# Shaping a minibinder against the antitoxin YwqK

The target is YwqK, the antitoxin component of the YwqJK toxin-antitoxin module from Soonwooa, or possibly one domain of it. The site spans several of its strands and the loops between them, mixing aromatic and charged side chains.

Target sequence: MKRLIFIFLILSFKSLAFAQKEHKRYYSNGKLEESGQFDANEKAVGEWKYYYEEGNIERIETYDGDKVFAQSFWKNGKKHQISTSQNGYFLGTSLSYYENGQPWSIKNFVNGSFDGMQKSFYSNGKLEYIGFYKKGMRVGKWEYFHENGKRSIVATYDNDKNLSTDWYRDDGTPWKKEKNDYSTDGKLTVYFEEYHLNGKLERTGSFFEGVEVGIWEYYDEKGKLIERKEK

Starting binder, 85 residues: MRPRVLPWFVRRGRLYLLVPVEGEVYRVAVPAEGVSPRTVERAVDGANAYVSALEEAKEEDGDAPLDPDDVLRDVEAILEAVLSE

Predicted structure:
């Protein structure tokens, strides 16, 4: 008798979980602020909606077990943010948008760690940067752009270790280049180039742990060597 | 390496962060009125690092369950410290 009743109650309990405690909260002006539902364990389940005081939708969260799909909107009704999370960490693609409807960012996650392409944009729609992550670390080429759309920085990484960086002026002309050489004990040698406004080499040399070392060479705007110094 | 990223959003001048503690997910909210997106991201980065450090310590030692109230209080303090800079 008790075991049969208990089994029936378990099945009935499972059916009741989806008709659980409704939740609503209101602004002082009587308009709906948020609504959703809890399961028997007081955990959020199903669809949760959040509203601006003006009554338009601000945010929707959809709970599917330990996964949450979220999307939010600006007051003007345009998309703001779209994401998925699981167990309190981002997963998959996260998108955000400026209030004018232009894309702001694209980020990719595996179990909360950055993994895959990352992009960001200026509000004028031009690319700010693009690069790739693997297991939370930068890998390969990372490109950054000035707001005018011209290249600003090109850097190369091996699992967050910066291997090289090229800098460009606002007009897209080369400014500086660095190549990094790490010794086995972690000491850093940097091979350095800097360029005249006309794009020709101005000077080149090396740094060891941030201090100029070795042969430094200086060139005029016509490409002629004008000075060589040992440091 | 960057720590794993906790979900966050800004709503009505407050920063919300989802914080996992002992298999449960909690919501923390702190004032963020007029705070730039860069400063919000720095605050979230601080919280991500804190939670990552807690998870690492627990994995090594098998410590007693974390008290959610303590974790959330610490997260709030980290967020508020950065947001007030």
């Amino acid at each position: 008798m008790k075991r049969l009743i208990f089994i029936f109650l378990i099945l009935s309990f499972k059916s009741l979980a989806f008709a659980q405690k409704e939740h609503k909260r209101y602004y002082s002006n009587g308009k709906l602020e948020e609504s959703g539902q809890f399961d028997a364990n007081e955990k959020a389940v199903g669809e949760w909606k959040y509203y601006y005081e003006e009554g338009n939708i601000e945010r929707i969260e959809t709970y599917d077990g330990d996964k949450v799909f979220a999307q939010s909107f600006w007051k003007n009704g345009k998309k703001h943010q779209i994401s998925t999370s699981q167990n309190g960490y981002f997963l998959g693609t996260s998108l955000s948008y400026y209030e004018n409807g232009q894309p702001w960012s694209i980020k990719n996650f595996v179990n909360g760690s950055f993994d895959g392409m990352q992009k960001s944009f200026y509000s004028n729609g031009k690319l700010e940067y693009i690069g790739f992550y693997k297991k939370g670390m930068r890998v390969g080429k990372w490109e950054y752009f000035h707001e005018n759309g011209k290249r600003s920085i090109v850097a190369t990484y091996d699992n967050d270790k910066n291997l090289s960086t090229d800098w460009y002026r606002d007009d897209g002309t080369p400014w500086k280049k660095e190549k990094n050489d790490y010794s086995t004990d972690g000491k850093l040698t940097v091979y350095f180039e800097e360029y005249h406004l006309n794009g020709k080499l101005e000077r080149t040399g090396s740094f060891f742990e941030g201090v100029e070392v070795g042969i430094w060479e200086y060139y005029d705007e016509k490409g002629k060597l004008i000075e060589r110094k040992e440091k | 390496m960057r720590p794993r990223v906790l979900p966050w959003f800004v709503r009505r001048g407050r920063l919300y962060l989802l914080v996992p503690v002992e298999g449960e997910v909690y919501r923390v909210a702190v004032p963020a009125e007029g705070v730039s997106p860069r400063t919000v991201e720095r605050a979230v980065d601080g919280a991500n690092a804190y939670v990552s450090a807690l998870e690492e310590a627990k994995e090594e030692d098998g410590d007693a369950p974390l008290d959610p109230d303590d974790v959330l209080r610490d997260v709030e303090a980290i967020l508020e410290a950065v947001l007030s800079e």

Every structure and every effect on binding described here is predicted by computer, and none is measured. Each trial edits the working design, meaning the best so far, and is judged against it. The starting binder holds that role first. Edits always refer to binder positions.

## The N-terminal loop

What does P3L do near the tip of the binder's N-terminal loop? It comes out far behind in the prediction and is dropped. The proline only grazes target G112, yet with leucine the binder can no longer be placed reliably. So light a contact does not explain the loss. Proline restricts backbone rotation and may help shape this version of the loop.

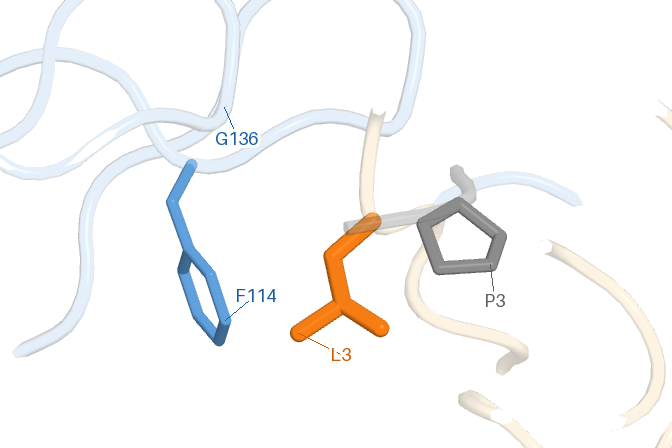
P3L beside target F114 and G136, with the old side chain gray, the new one orange and the target's residues blue. Here and below, any dashes link polar atoms that lie close in one sampled model; the text counts only contacts that most of the models share.

How does R4K+R27L fare, with one edit in the loop and one on the third strand? The pair is far less likely to bind, by the model, and is discarded. Binder R4 lies against target Y89 and G112 and hydrogen-bonds to N111, while binder R27 hydrogen-bonds to target Y50 and forms a salt bridge with E61. Lysine offers fewer hydrogen-bond donors than arginine, and leucine's side chain offers none. No dependable arrangement remains, and either edit could be responsible.

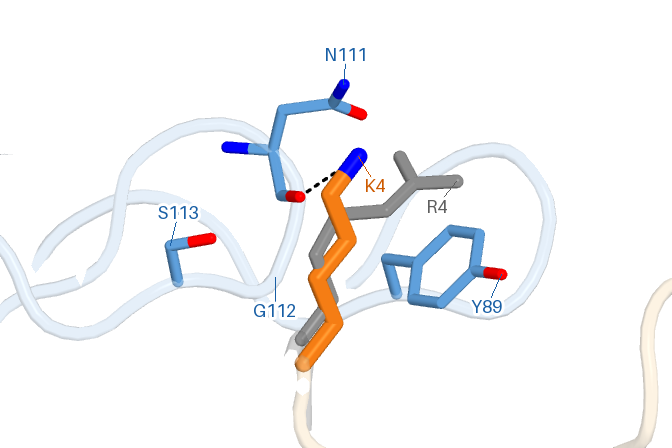
R4K with target Y89, N111, G112 and S113.

What happens when V5G removes a side chain from the loop? The variant falls behind in the prediction, so valine stays. The backbone hydrogen bonds to target F90 and G112 survive, but valine's contact with the rings of F90, F109 and F114 is gone. Binder M1 and R2 also lose contacts. Gains at binder W8, R38 and E41 apparently do not make up for the uncovered hydrophobic patch.

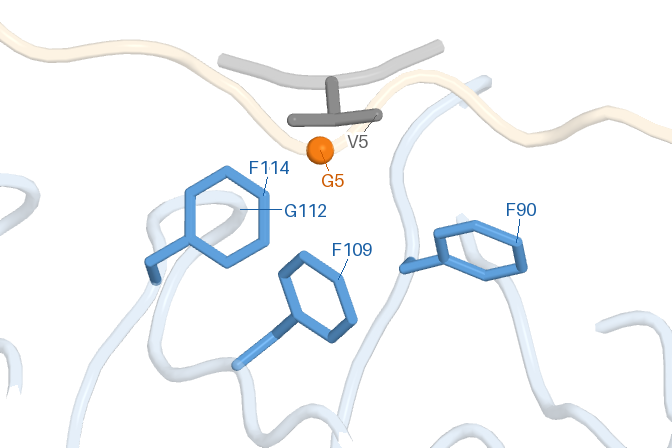
V5G with target F90, F109, G112 and F114.

## The first strand and the loop leading into it

What comes of F9L+L18E, on the first and second strands? This pair lands far behind in the prediction and is set aside. Binder F9 rests against target R59, and binder L18 just brushes target G88. With a ring removed at one position and a charge added at the other, the complex has no convincing structure. This trial cannot separate the two effects.

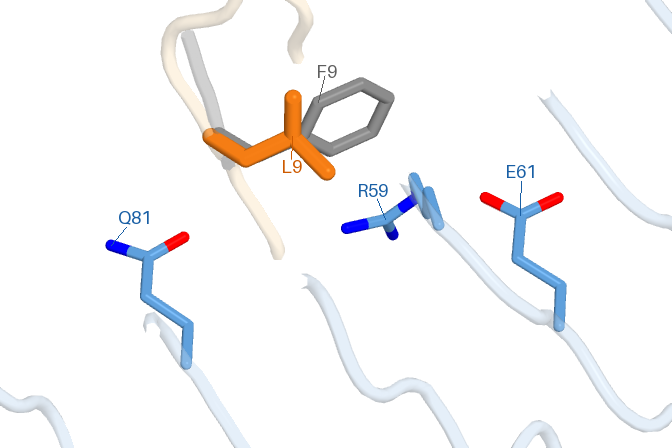
F9L, with the variant laid onto the earlier design's pose, near target R59, E61 and Q81.

Where does W8L, at the start of the first strand, leave the design? By the model it is much less likely to bind, and tryptophan is retained. Binder W8 makes only faint contact with target Q81 and F90, but the leucine variant finds no reliable position. Those contacts hardly account for the result. The large ring may help hold the strand in shape.

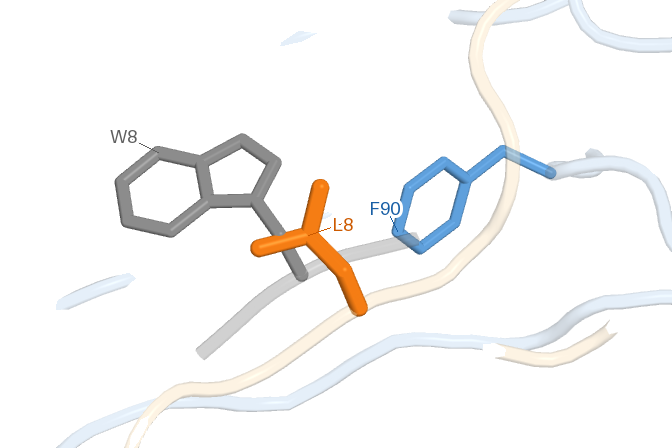
W8L next to target F90.

What is the effect of M1R+R4L in the loop? The prediction is about level, and the working design stands. Position 1 gives up its hold on target G136 and D160 and most of its contact with M137. Leucine at position 4 still lies against target Y89 and G112, without the hydrogen bonds to N111. Binder R2 loses contacts while P3 gains some. The loop seems able to rearrange and do without arginine's polar tip.

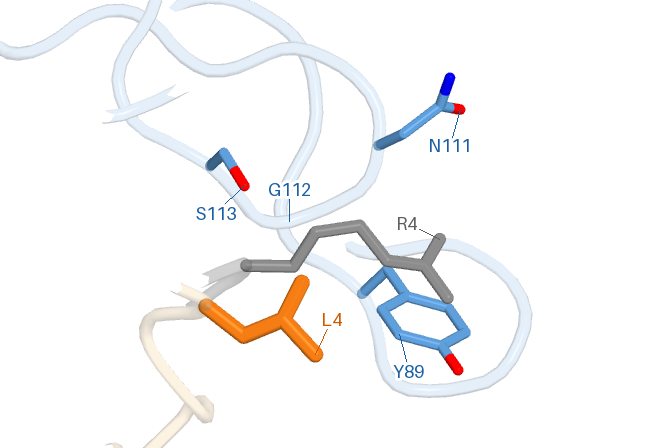
R4L with target Y89, N111, G112 and S113.

What does F9L do alone? It comes out far behind in the prediction and is not kept. Again there is no trustworthy complex, so this edit is enough to cause a large loss without L18E. A flat aromatic ring can lie along an arginine such as target R59 and attract its positive charge, which branched leucine presumably cannot imitate.

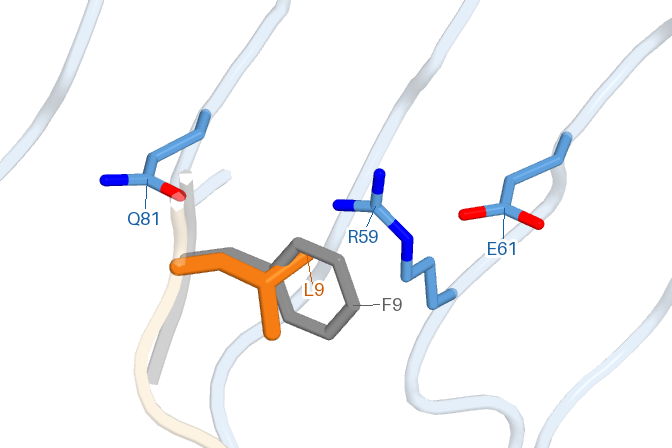
F9L near target R59, E61 and Q81.

How does R4L+R11K compare? The model makes it far less likely to bind, and both arginines stay. Binder R11, on the first strand, lies against target Y50 and forms a salt bridge with E58, but the variant cannot be positioned with any certainty. Since R4L was tolerated alongside M1R, suspicion falls on R11K, though it is never tried alone. Lysine keeps the charge but lacks arginine's flat, branched end.

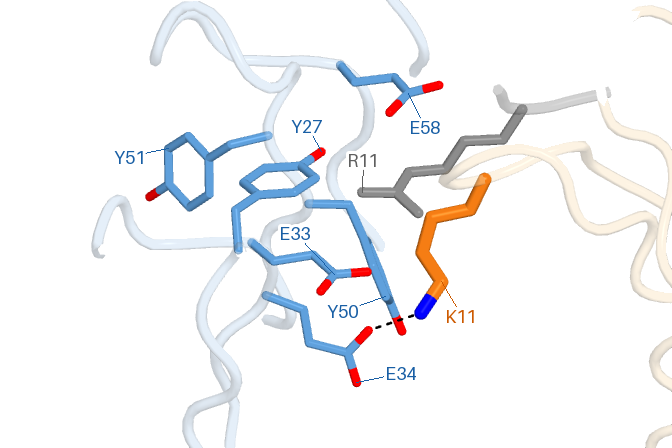
R11K among target Y27, E33, E34, Y50, Y51 and E58.

## Positions 9 and 24 on the strands

What follows from F9E+E24S? The pair comes out behind in the prediction and is dropped. Glutamate at position 9 forms a salt bridge with target R59, hydrogen-bonds to S72 and H80, and touches Q81. However, serine at position 24 loses the salt bridge to target K43, binder M1 and R2 lose backbone hydrogen bonds, and binder R11 ends up near the like charge of target R59. New polar contacts do not guarantee a better design.

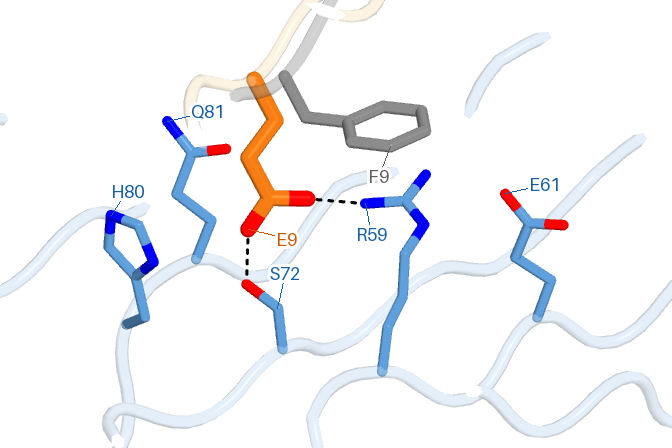
F9E with target R59, E61, S72, H80 and Q81.

And what of F9Y+E24S? This one draws roughly even in the prediction, leaving the working design unchanged. Tyrosine rests against target R59 as phenylalanine does, and position 24 again loses its bridge to target K43. The only sequence difference from the previous trial is at position 9, which suggests that a ring suits this spot better than an opposite charge.

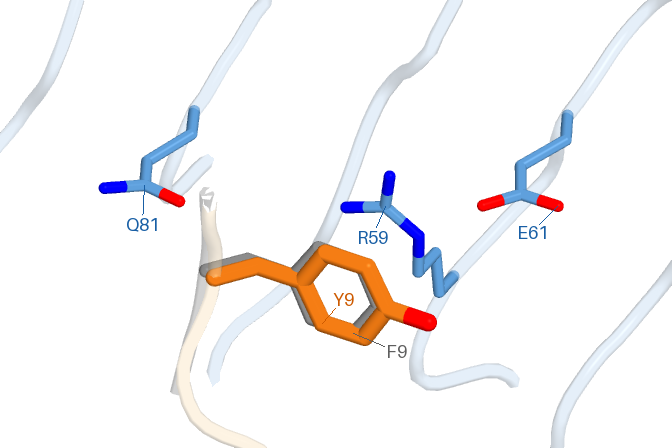
F9Y beside target R59, E61 and Q81.

How does F9Y perform by itself? It is more likely to bind, by the model, and becomes the working design. The ring still meets target R59, and the only new feature is binder R27 approaching that same positive residue, so the contacts do not explain the gain. Comparison with the previous trial suggests that E24S cancels the benefit, perhaps through the lost salt bridge.

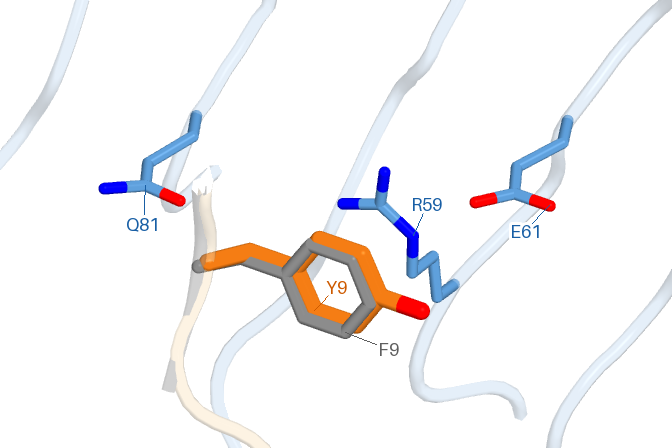
F9Y with target R59, E61 and Q81.

## The junction of loop and strand

What happens with V5G+P7A, both in the loop? Together they come out ahead in the prediction and are carried forward with F9Y. Glycine keeps the backbone hydrogen bonds to target F90 and G112. Alanine gives up proline's contact with target S85 but stays against F90 and gains a backbone hydrogen bond with G88, plausibly because it has the amide hydrogen that proline lacks. Binder W8 settles against target F90, and binder V10 reaches target H80 and Q81. V5G was a setback in the starting binder and P7A is never tried alone, so the credit belongs to the pair in this setting.

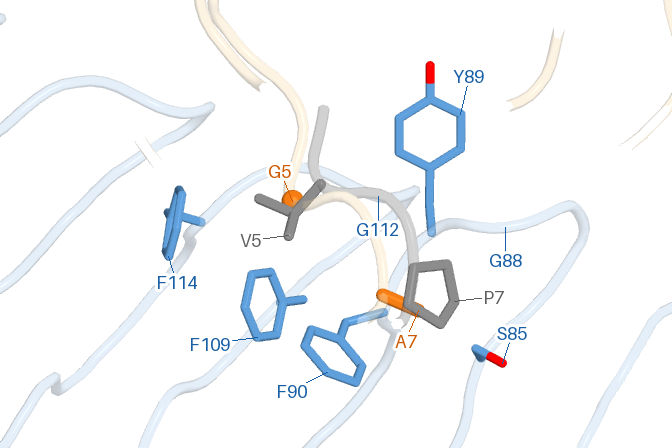
V5G+P7A with target S85, G88, Y89, F90, F109, G112 and F114.

What does the reversal Y9F do now? It makes little difference to the prediction, and tyrosine stays. Either ring lies against target R59, with only small shifts elsewhere. In this design the ring appears to matter more than its hydroxyl group.

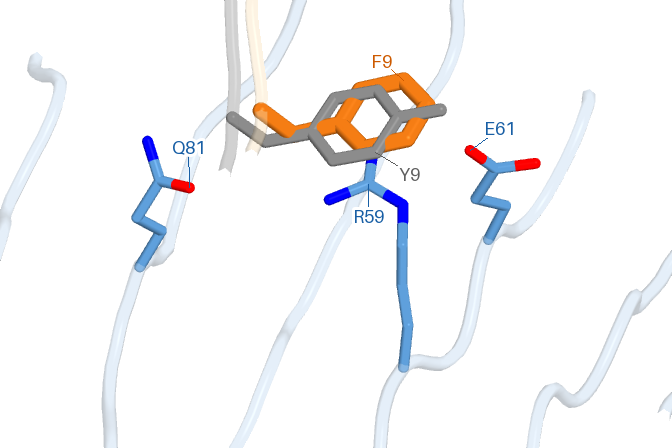
Y9F near target R59, E61 and Q81.

## The loop, first strand and helix

How does P3L fare in the current working design? It moves ahead in the prediction and is adopted. Where proline only skims target F114, leucine nestles against F114, Y133 and G136 and forms backbone hydrogen bonds with F114 and G136. Binder R4 adds hydrogen bonds to target G112 and S113, while binder R11 moves its salt bridge from target E58 to E34. The same edit was a large setback in the starting binder. The intervening edits, perhaps by loosening the loop, seem to let leucine reach this aromatic patch.

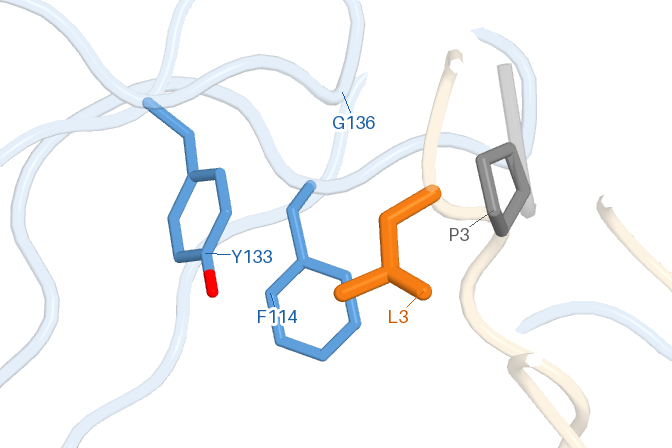
P3L with target F114, Y133 and G136.

What results from R4M+E55V, in the loop and the helix? By the model, it is about as likely to bind as the working design, which is retained. Methionine stays against target Y89 and G112 but loses the hydrogen bonds to N111, G112 and S113. Valine loses glutamate's hydrogen bond to target Y89. As with leucine earlier, a nonpolar chain seems able to do much of the job at position 4.

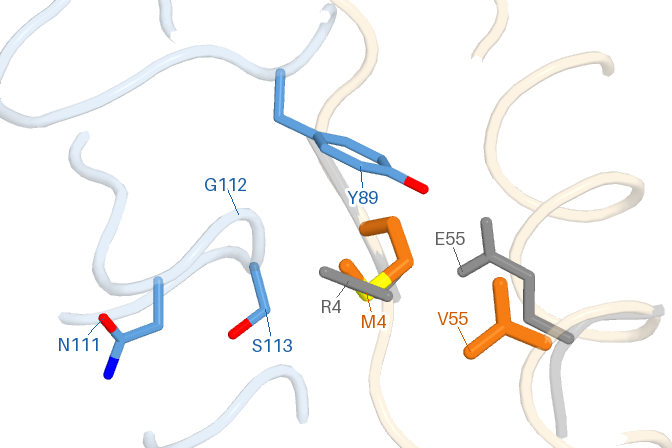
R4M+E55V in a close-up with target Y89, N111, G112 and S113.

What does G5T bring to the loop? The variant is less likely to bind, by the model, so glycine remains. Threonine keeps the backbone hydrogen bonds and adds contact with target F90 and F109, but binder L3 loses its grip on target F114 and Y133. A branched side chain here seems useful in the original proline-containing loop, as valine showed, yet may interfere once leucine occupies position 3.

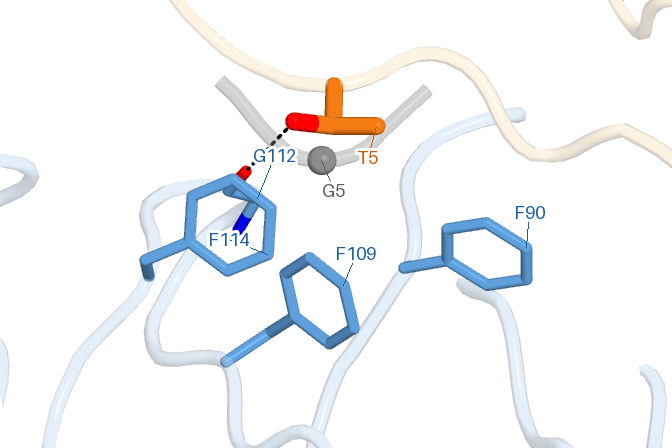
G5T with target F90, F109, G112 and F114.

What is the outcome of W8Q+P37M, on the first strand and the helix? It finishes far behind in the prediction and is discarded. Glutamine loses the backbone hydrogen bond to target Q81 and most of the contact with F90, while methionine does not maintain proline's contact with target W104. The binder shifts, and its L3 leaves target F114 and Y133. The loss echoes W8L, though P37M may share the blame.

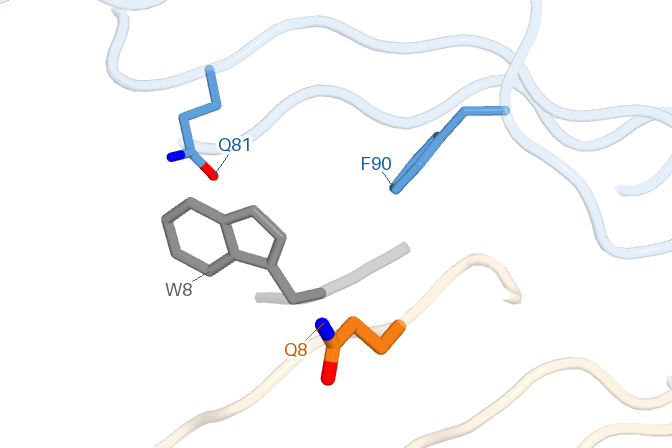
W8Q with target Q81 and F90.

## What YwqK wants from a binder

The best design overall carries P3L+V5G+P7A+F9Y and comes out far ahead of the starting binder in the prediction, with a confidently modelled interface.

Final binder: MRLRGLAWYVRRGRLYLLVPVEGEVYRVAVPAEGVSPRTVERAVDGANAYVSALEEAKEEDGDAPLDPDDVLRDVEAILEAVLSE

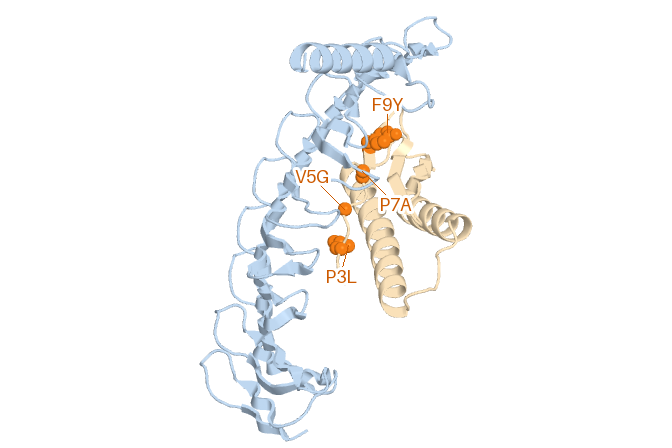
The whole final complex, with the target pale blue, the binder pale orange and the side chains that differ from the start as orange spheres.

The predictions favor an N-terminal loop whose backbone hydrogen-bonds to target G88, F90, G112, F114 and G136. They prefer leucine at binder position 3, against target F114 and Y133, when it is accompanied by glycine at 5 and alanine at 7. Position 4 needs to cover target Y89 and G112, and arginine, leucine and methionine can each do so.

On the first strand, the predictions favor tryptophan at 8 beside target F90 and tyrosine or phenylalanine at 9 against target R59. Binder R11 and R12 pair with target E34 and E33, while the helix sets P37, R38 and E41 against target W104, with salt bridges to E128 and K107. These latter roles rest mainly on modelled contacts, since none of these residues is edited alone.

The predictions argue against leucine at 8 or 9, glutamate at 9, and threonine at 5 in the final loop. They also warn against judging a loop edit apart from its neighbors, because the same substitution can fall far behind in one design and come out ahead in another.